Scientist: The target is a carrier domain-containing protein from Mesorhizobium sp., or possibly one domain of it. Its site is a largely hydrophobic patch of helices and loops, and the starting design is a 64-residue minibinder.

Target sequence: MGGMKLIREVYTGVDWPLLDSFGEHRPSRLMQDQVTEAIYAAIEEVNLQLPHEQRLEKSLQTRFFGPDGSGLDSLGLVNLIVLVEQKVEEHAGKSISLVNDEVMSLSDSPFESVAKLSNFITSQLQS

Starting binder: DEPRARAREIFFLLFLAYQFINSEDIEGKRAIRERLREYLKTNDTPEARTVYDFMREKIEKMSQ

The two are predicted to dock like this:
Amino acid sequence: MGGMKLIREVYTGVDWPLLDSFGEHRPSRLMQDQVTEAIYAAIEEVNLQLPHEQRLEKSLQTRFFGPDGSGLDSLGLVNLIVLVEQKVEEHAGKSISLVNDEVMSLSDSPFESVAKLSNFITSQLQS
Amino acid sequence: DEPRARAREIFFLLFLAYQFINSEDIEGKRAIRERLREYLKTNDTPEARTVYDFMREKIEKMSQ
């Protein structure tokens, strides 16, 4: 049952292509939709490493972690967060860090669901 | 409340694991592993043990 393979270890050897020729010439008014799509891309990669019964749905209502023990464990959650940081950087061209002392002290964690995470990231990118 | 205790543990382990993967040198990674070892002395849970084994494996590979 070992821990999930962390993308950062594999990712350092991969050269990501510069692909984005479609969004650069259009008004960028749906940033939250782009953030949500980045989160879905991260979910898709995490799901490749999960048993079928533990896979996450690509939905705004999807919970990553519940107080009742449902959802991802700690390694799964950190792997997802690192992937989300990478996908957002690919889409928005901005480096973000989602885990720090201030975020970890919040009573309403942005890591509980897709919707909360999307809102949090969007606000970070727009500040 | 047990759900809140689990959430606090998950967030603690998340924080340690995140710091671990972002630490650049092996001594920094070892220090973080030792923090988790201290936690395990009084909180020996499956989640904490899984994160600990992950850290051990990564440090071992770096030492080769």

Colleague: The structures and binding effects are all computed estimates, untested by experiment. Each step mutates the best binder so far, the baseline, and is compared with it.

Scientist: Is p.Phe54Tyr better, worse or the same for binding?

Colleague: Worse, by prediction. Binder Phe54, in helix 3, rests against target Leu75, while the variant has no reliable placement. The added hydroxyl may suit that nonpolar contact poorly, and Phe54 stays.

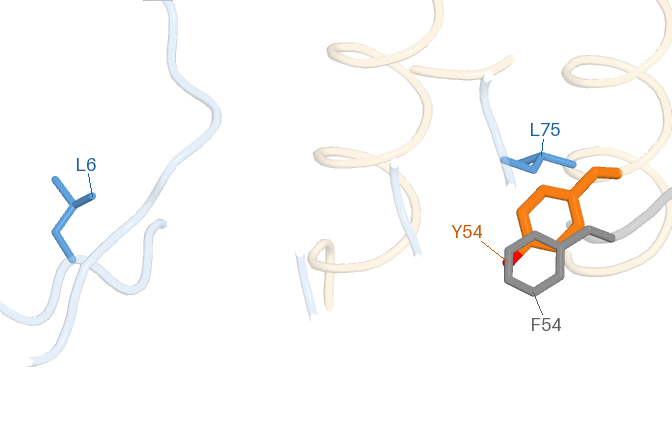
Binder p.Phe54Tyr is shown with the old side chain gray, the new one orange, and target Leu6 and Leu75 blue. Each close-up shows one of several predicted models, with close polar atoms joined by dashes; only those that persist from model to model count as bonds in the text.

Scientist: Would ordering p.Ile10Leu with p.Val51Ala give me a better binder?

Colleague: Yes, a better one is predicted, and it becomes the baseline. In helix 1, binder Leu10 keeps isoleucine's contacts with target Phe65 and Ser74 and adds Asp73. In helix 3, the smaller Ala51 only grazes target Leu75, where valine packs. Leucine's different branching may fit better, but neither mutation is isolated.

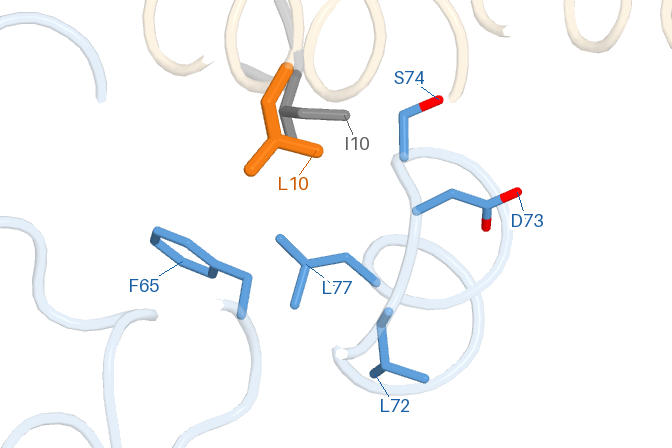
Binder p.Ile10Leu is shown with target Phe65, Leu72, Asp73, Ser74 and Leu77.

Scientist: Characterise the effect of p.Phe15Leu with p.Phe54Gln.

Colleague: Very unfavourable: predicted binding suffers greatly. Binder Phe15, in helix 1, lies against target Val99, Asn100 and Met104, and Phe54 against target Leu75. Losing both rings probably removes useful hydrophobic surface, and no dependable complex emerges.

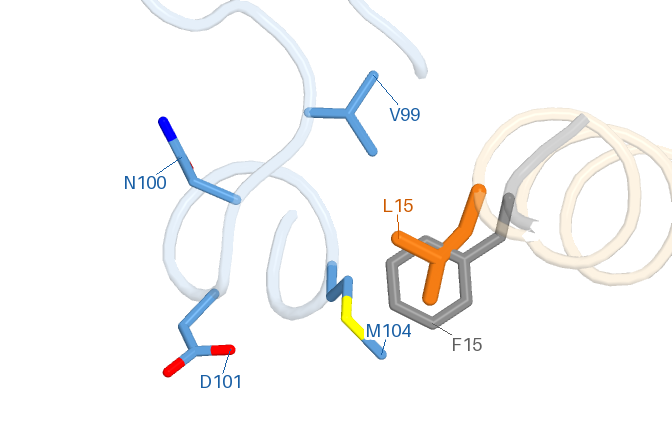
Binder p.Phe15Leu is shown with target Val99, Asn100, Asp101 and Met104.

Scientist: Is p.Gln19Leu better than the baseline, worse or the same?

Colleague: Far worse in the model, with no trustworthy bound position. Binder Gln19, in helix 1, has no consistent target partner, so contacts don't explain this.

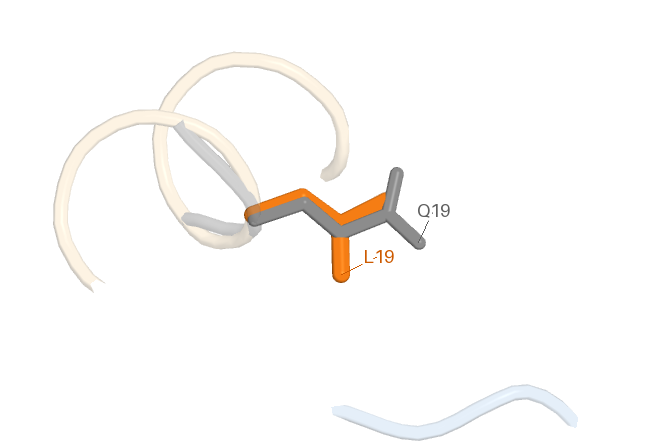
Binder p.Gln19Leu is overlaid on the earlier pose, with no target residue near enough to draw.

Scientist: Would p.Leu10His with p.Phe15Trp give me a better binder?

Colleague: No, a much worse one is expected, and its placement is uncertain. Polar histidine replaces the leucine against target Phe65, Asp73 and Ser74, while tryptophan may crowd the surface around target Met104. Either could be responsible.

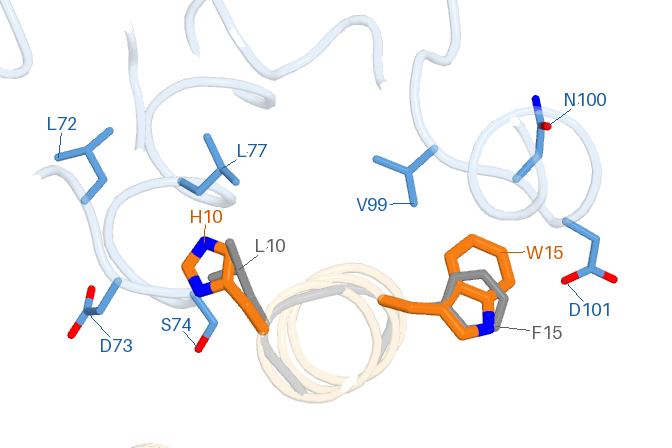
Binder p.Leu10His and p.Phe15Trp are overlaid on the earlier pose, with target residues including Asp73, Ser74, Val99 and Asn100.

Scientist: What is the effect of p.Tyr18His?

Colleague: Strongly unfavourable for predicted binding. Binder Tyr18, in helix 1, contacts target Val78, Val82, Glu85 and Val99, and hydrogen-bonds to Glu85 and Ser97. The variant finds no convincing fit, perhaps because the shorter histidine cannot both cover the valines and reach those polar partners.

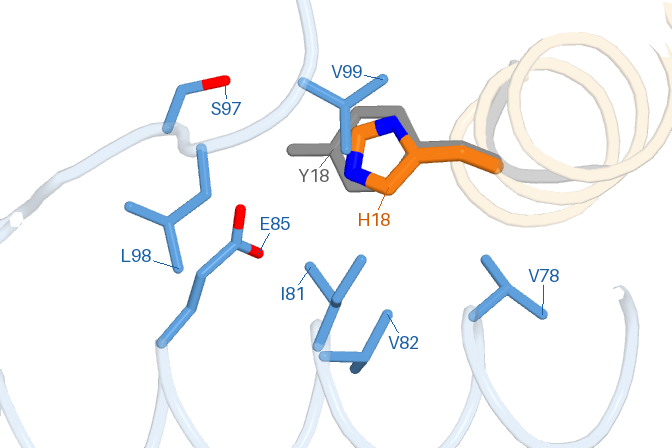
Binder p.Tyr18His is overlaid on the earlier pose, with target residues including Val78, Glu85 and Ser97.

Scientist: How does p.Phe15Val with p.Ile21Phe compare with the baseline?

Colleague: Far worse, as modelled, with no reliable complex. Valine offers less surface than binder Phe15 to target Val99, Asn100 and Met104. Further along helix 1, Ile21 meets target Val78, where a ring may be too bulky.

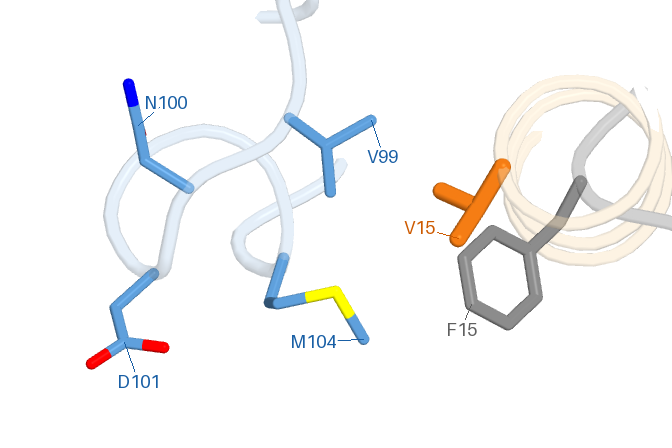
Binder p.Phe15Val is shown with target Val99, Asn100, Asp101 and Met104.

Scientist: Would ordering p.Ala17Val with p.Ala51Met improve on what I have?

Colleague: No, predicted binding is far worse. Binder Ala17, in helix 1, sits against target Val78, and Ala51 skims target Leu75. Enlarging both leaves the binder without a clear placement, possibly through crowding.

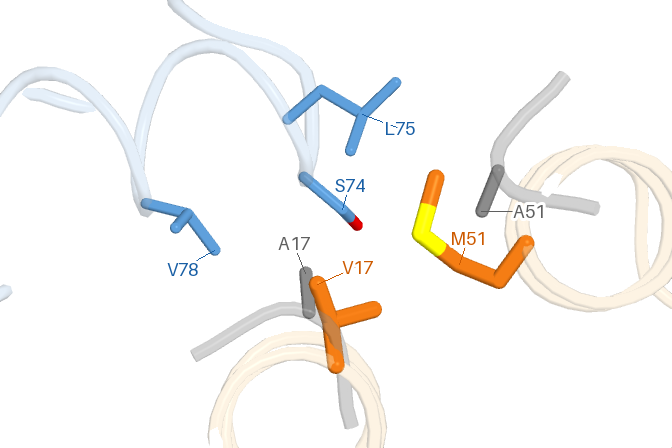
Binder p.Ala17Val and p.Ala51Met are shown with target Ser74, Leu75 and Val78.

Scientist: Characterise the effect of p.Arg6Lys.

Colleague: Very unfavourable: computed binding drops sharply. Binder Arg6, early in helix 1, hydrogen-bonds to the backbone of target Pro67. Lysine keeps the charge but yields no dependable fit, suggesting that arginine's reach or its guanidinium group matters.

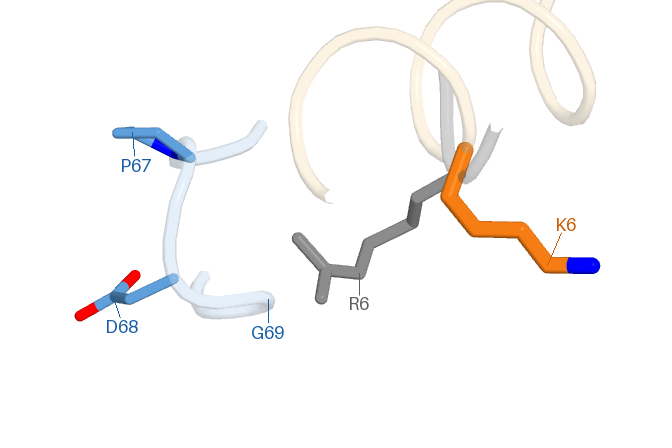
Binder p.Arg6Lys is shown with target Pro67, Asp68 and Gly69.

Scientist: Is p.Ala17Thr with p.Phe54Pro better, worse or the same?

Colleague: Far worse by prediction, with the bound arrangement unresolved. Threonine brings a branched, polar group to the position facing target Val78. Proline removes the ring against target Leu75 and, lacking a backbone hydrogen-bond donor, may disrupt binder helix 3.

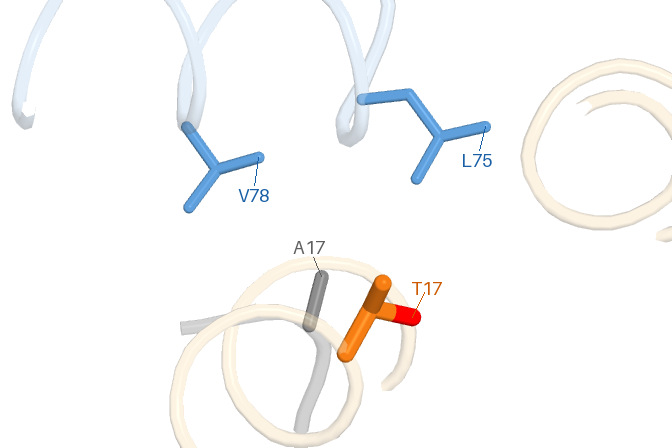
Binder p.Ala17Thr is overlaid on the earlier pose, with target Leu75 and Val78.

Scientist: Would p.Ala17Val with p.Glu47Asn give me a better binder?

Colleague: No, a worse one is expected. In helix 3, Asn47 touches target Asp73 without glutamate's like charge, and Val17 still meets target Val78. However, binder Tyr18 and Ile21 both lose Val78, and Tyr18 loses its hydrogen bond to target Ser97. Valine may be propping its neighbours away, though its effect isn't isolated.

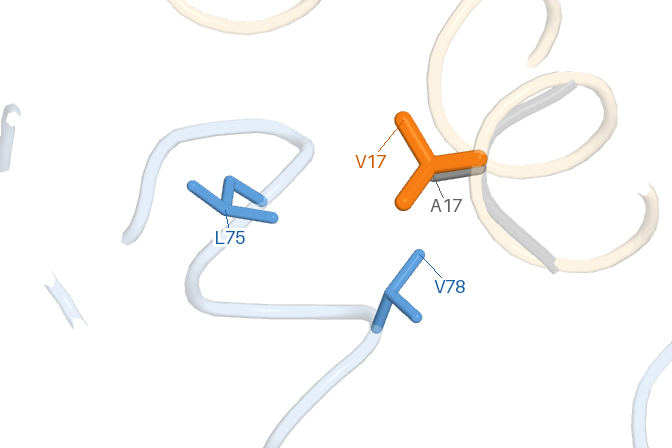
Binder p.Ala17Val is shown with target Leu75 and Val78, the old binder overlaid on the new pose.

Scientist: Characterise p.Leu13Phe, p.Phe15Met, p.Glu47Lys and p.Phe54Ala together.

Colleague: Highly unfavourable: modelled binding suffers badly, with no credible placement. Binder Leu13, in helix 1, only brushes target Ser74 and here becomes bulkier. Lys47 could attract target Asp73, but losing the rings against target Met104 and Leu75 may outweigh that.

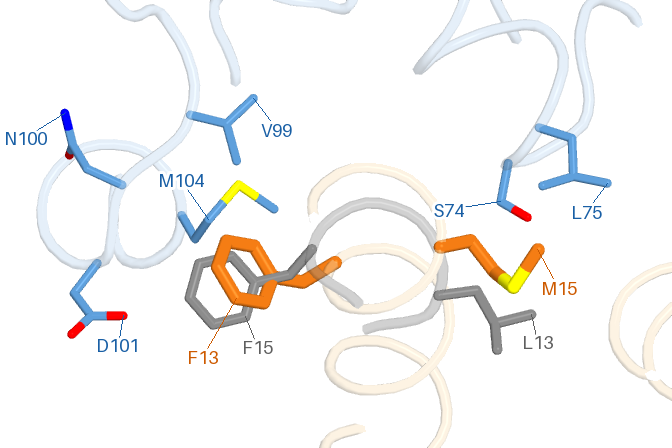
Binder p.Phe15Met and p.Leu13Phe are overlaid on the earlier pose, with target residues including Ser74, Val99 and Met104.

Scientist: Is p.Phe11Leu with p.Thr50Lys better, worse or the same?

Colleague: Better in the prediction, so both carry forward. In helix 1, Leu11 retains phenylalanine's contacts with target Phe65, Met104 and Ser109. In helix 3, where threonine hardly reaches target Leu75, Lys50 lies against it and forms a salt bridge with target Asp73. That pairing may explain the gain, though the mutations come together. Binder Leu10 loses target Ser74.

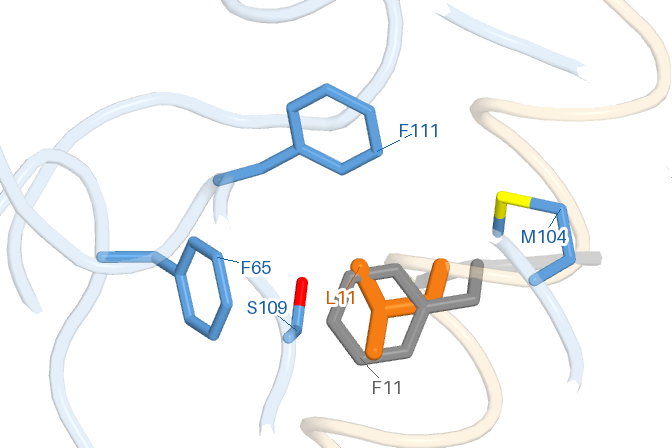
Binder p.Phe11Leu is shown with target Phe65, Met104, Ser109 and Phe111.

Scientist: Would ordering p.Phe54Trp give me a better binder?

Colleague: Yes, predicted binding improves, and Trp54 joins the baseline. Its partner is still target Leu75, which the broader indole ring may cover more fully.

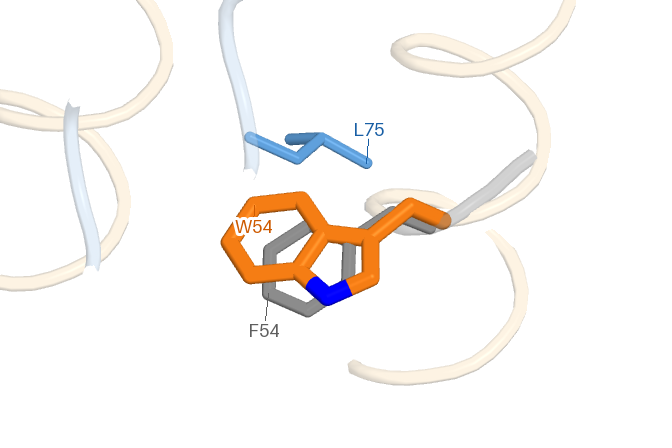
Binder p.Phe54Trp is shown with target Leu75.

Scientist: What does p.Leu14Met do to binding?

Colleague: It is favourable: computed binding improves, and it is kept. Binder Leu14, midway along helix 1, contacts target Leu77, Val78, Ile81 and Phe111. Methionine adds target Val99 and Met104, probably because its longer, flexible chain follows this hydrophobic surface. Binder Arg6 regains its bond to target Pro67, and Leu11 trades target Ser109 for Phe111.

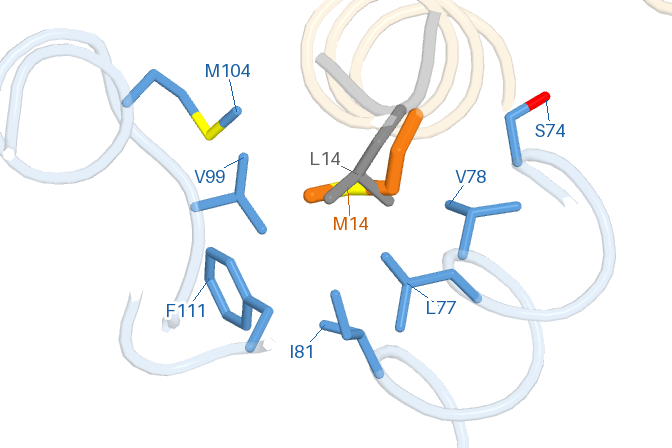
Binder p.Leu14Met is shown with target residues including Leu77, Ile81, Val99, Met104 and Phe111.

Scientist: Are p.Pro3Ala, p.Ala7Glu, p.Asn22Lys and p.Lys61Leu together better, worse or the same?

Colleague: Better, as modelled, and all four enter the baseline. In helix 1, Ala3 keeps proline's contact with target Pro67, and Glu7 rests on target Phe65, which alanine scarcely reaches. Lys22 forms a salt bridge with target Glu85, where asparagine has no lasting partner. Position 61, in helix 3, has none either way. Binder Leu11 loses target Phe111, and Phe15 loses target Asp101. The salt bridge plausibly helps, but no single mutation can be credited.

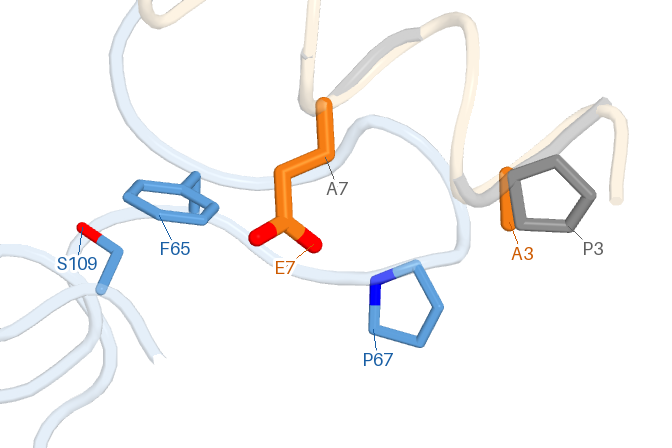
Binder p.Ala7Glu and p.Pro3Ala are shown with target Phe65, Pro67 and Ser109.

Scientist: Would p.Phe15His give me a better binder?

Colleague: No, a roughly equivalent one is predicted, so Phe15 stays. Histidine keeps target Val99 and Met104 and exchanges Asn100 for Asp101, while binder Leu11 picks up target Met104. A flat ring may suffice on this partly polar surface.

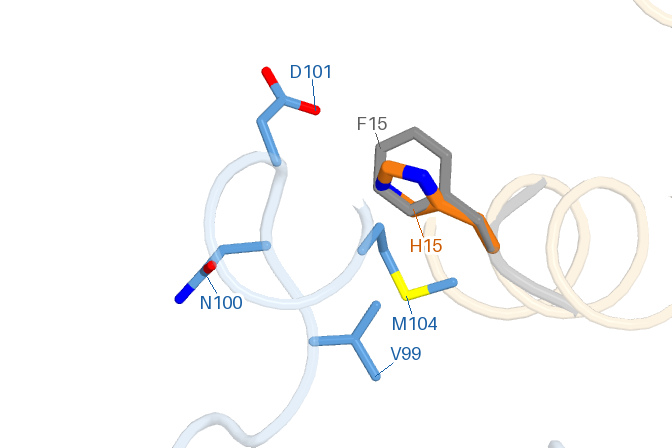
Binder p.Phe15His is shown with target Val99, Asn100, Asp101 and Met104.

Scientist: Characterise the effect of p.Arg6Tyr with p.Leu11Ala.

Colleague: Very unfavourable: expected binding falls steeply. Tyr6 loses arginine's hydrogen bond to target Pro67, and Ala11 gives up target Phe65, merely grazing Met104. Binder Ala3 and Glu7 also lose their contacts, although Ile21 gains target Val82. The start of helix 1 may be lifting away.

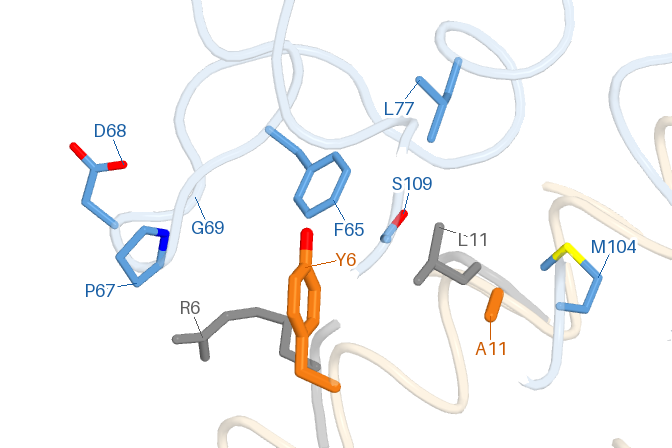
Binder p.Leu11Ala and p.Arg6Tyr are shown with target residues including Phe65, Pro67 and Met104.

Scientist: Which design is best overall?

Colleague: The baseline carrying p.Pro3Ala, p.Ala7Glu, p.Ile10Leu, p.Phe11Leu, p.Leu14Met, p.Asn22Lys, p.Thr50Lys, p.Val51Ala, p.Phe54Trp and p.Lys61Leu. It is predicted to bind far better than the start, with a confidently modelled interface.

Final binder: DEARARERELLFLMFLAYQFIKSEDIEGKRAIRERLREYLKTNDTPEARKAYDWMREKIELMSQ

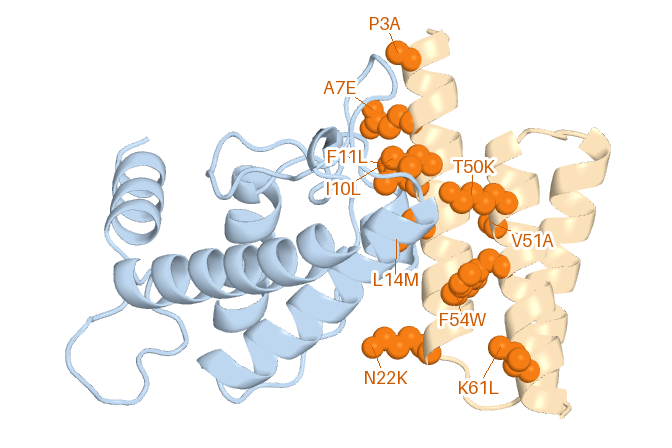
The final complex shows the target in pale blue, the binder in pale orange, and side chains that differ from the start as orange spheres.

Scientist: What does this target want from a binder?

Colleague: The predictions favour a largely hydrophobic face on helix 1. Flexible Met14 reaches among target Leu77, Ile81, Met104 and Phe111, binder Leu10 and Leu11 meet target Phe65, and small Ala17 shares target Val78 with Ile21. Binder position 15 suits phenylalanine or histidine, while Trp54 on helix 3 covers target Leu75.

Around that core, they favour specific polar partners: Arg6 for the backbone of target Pro67, Tyr18 for target Glu85 and Ser97, and probably Lys22 and Lys50 for target Glu85 and Asp73, respectively.

They disfavour Lys6, His18, Leu19 and Tyr54 in the binder, each as a single mutation. Less certainly, since the evidence comes from combinations, they argue against enlarging Ala17, shrinking Leu11 to alanine, or removing the rings at positions 15 and 54.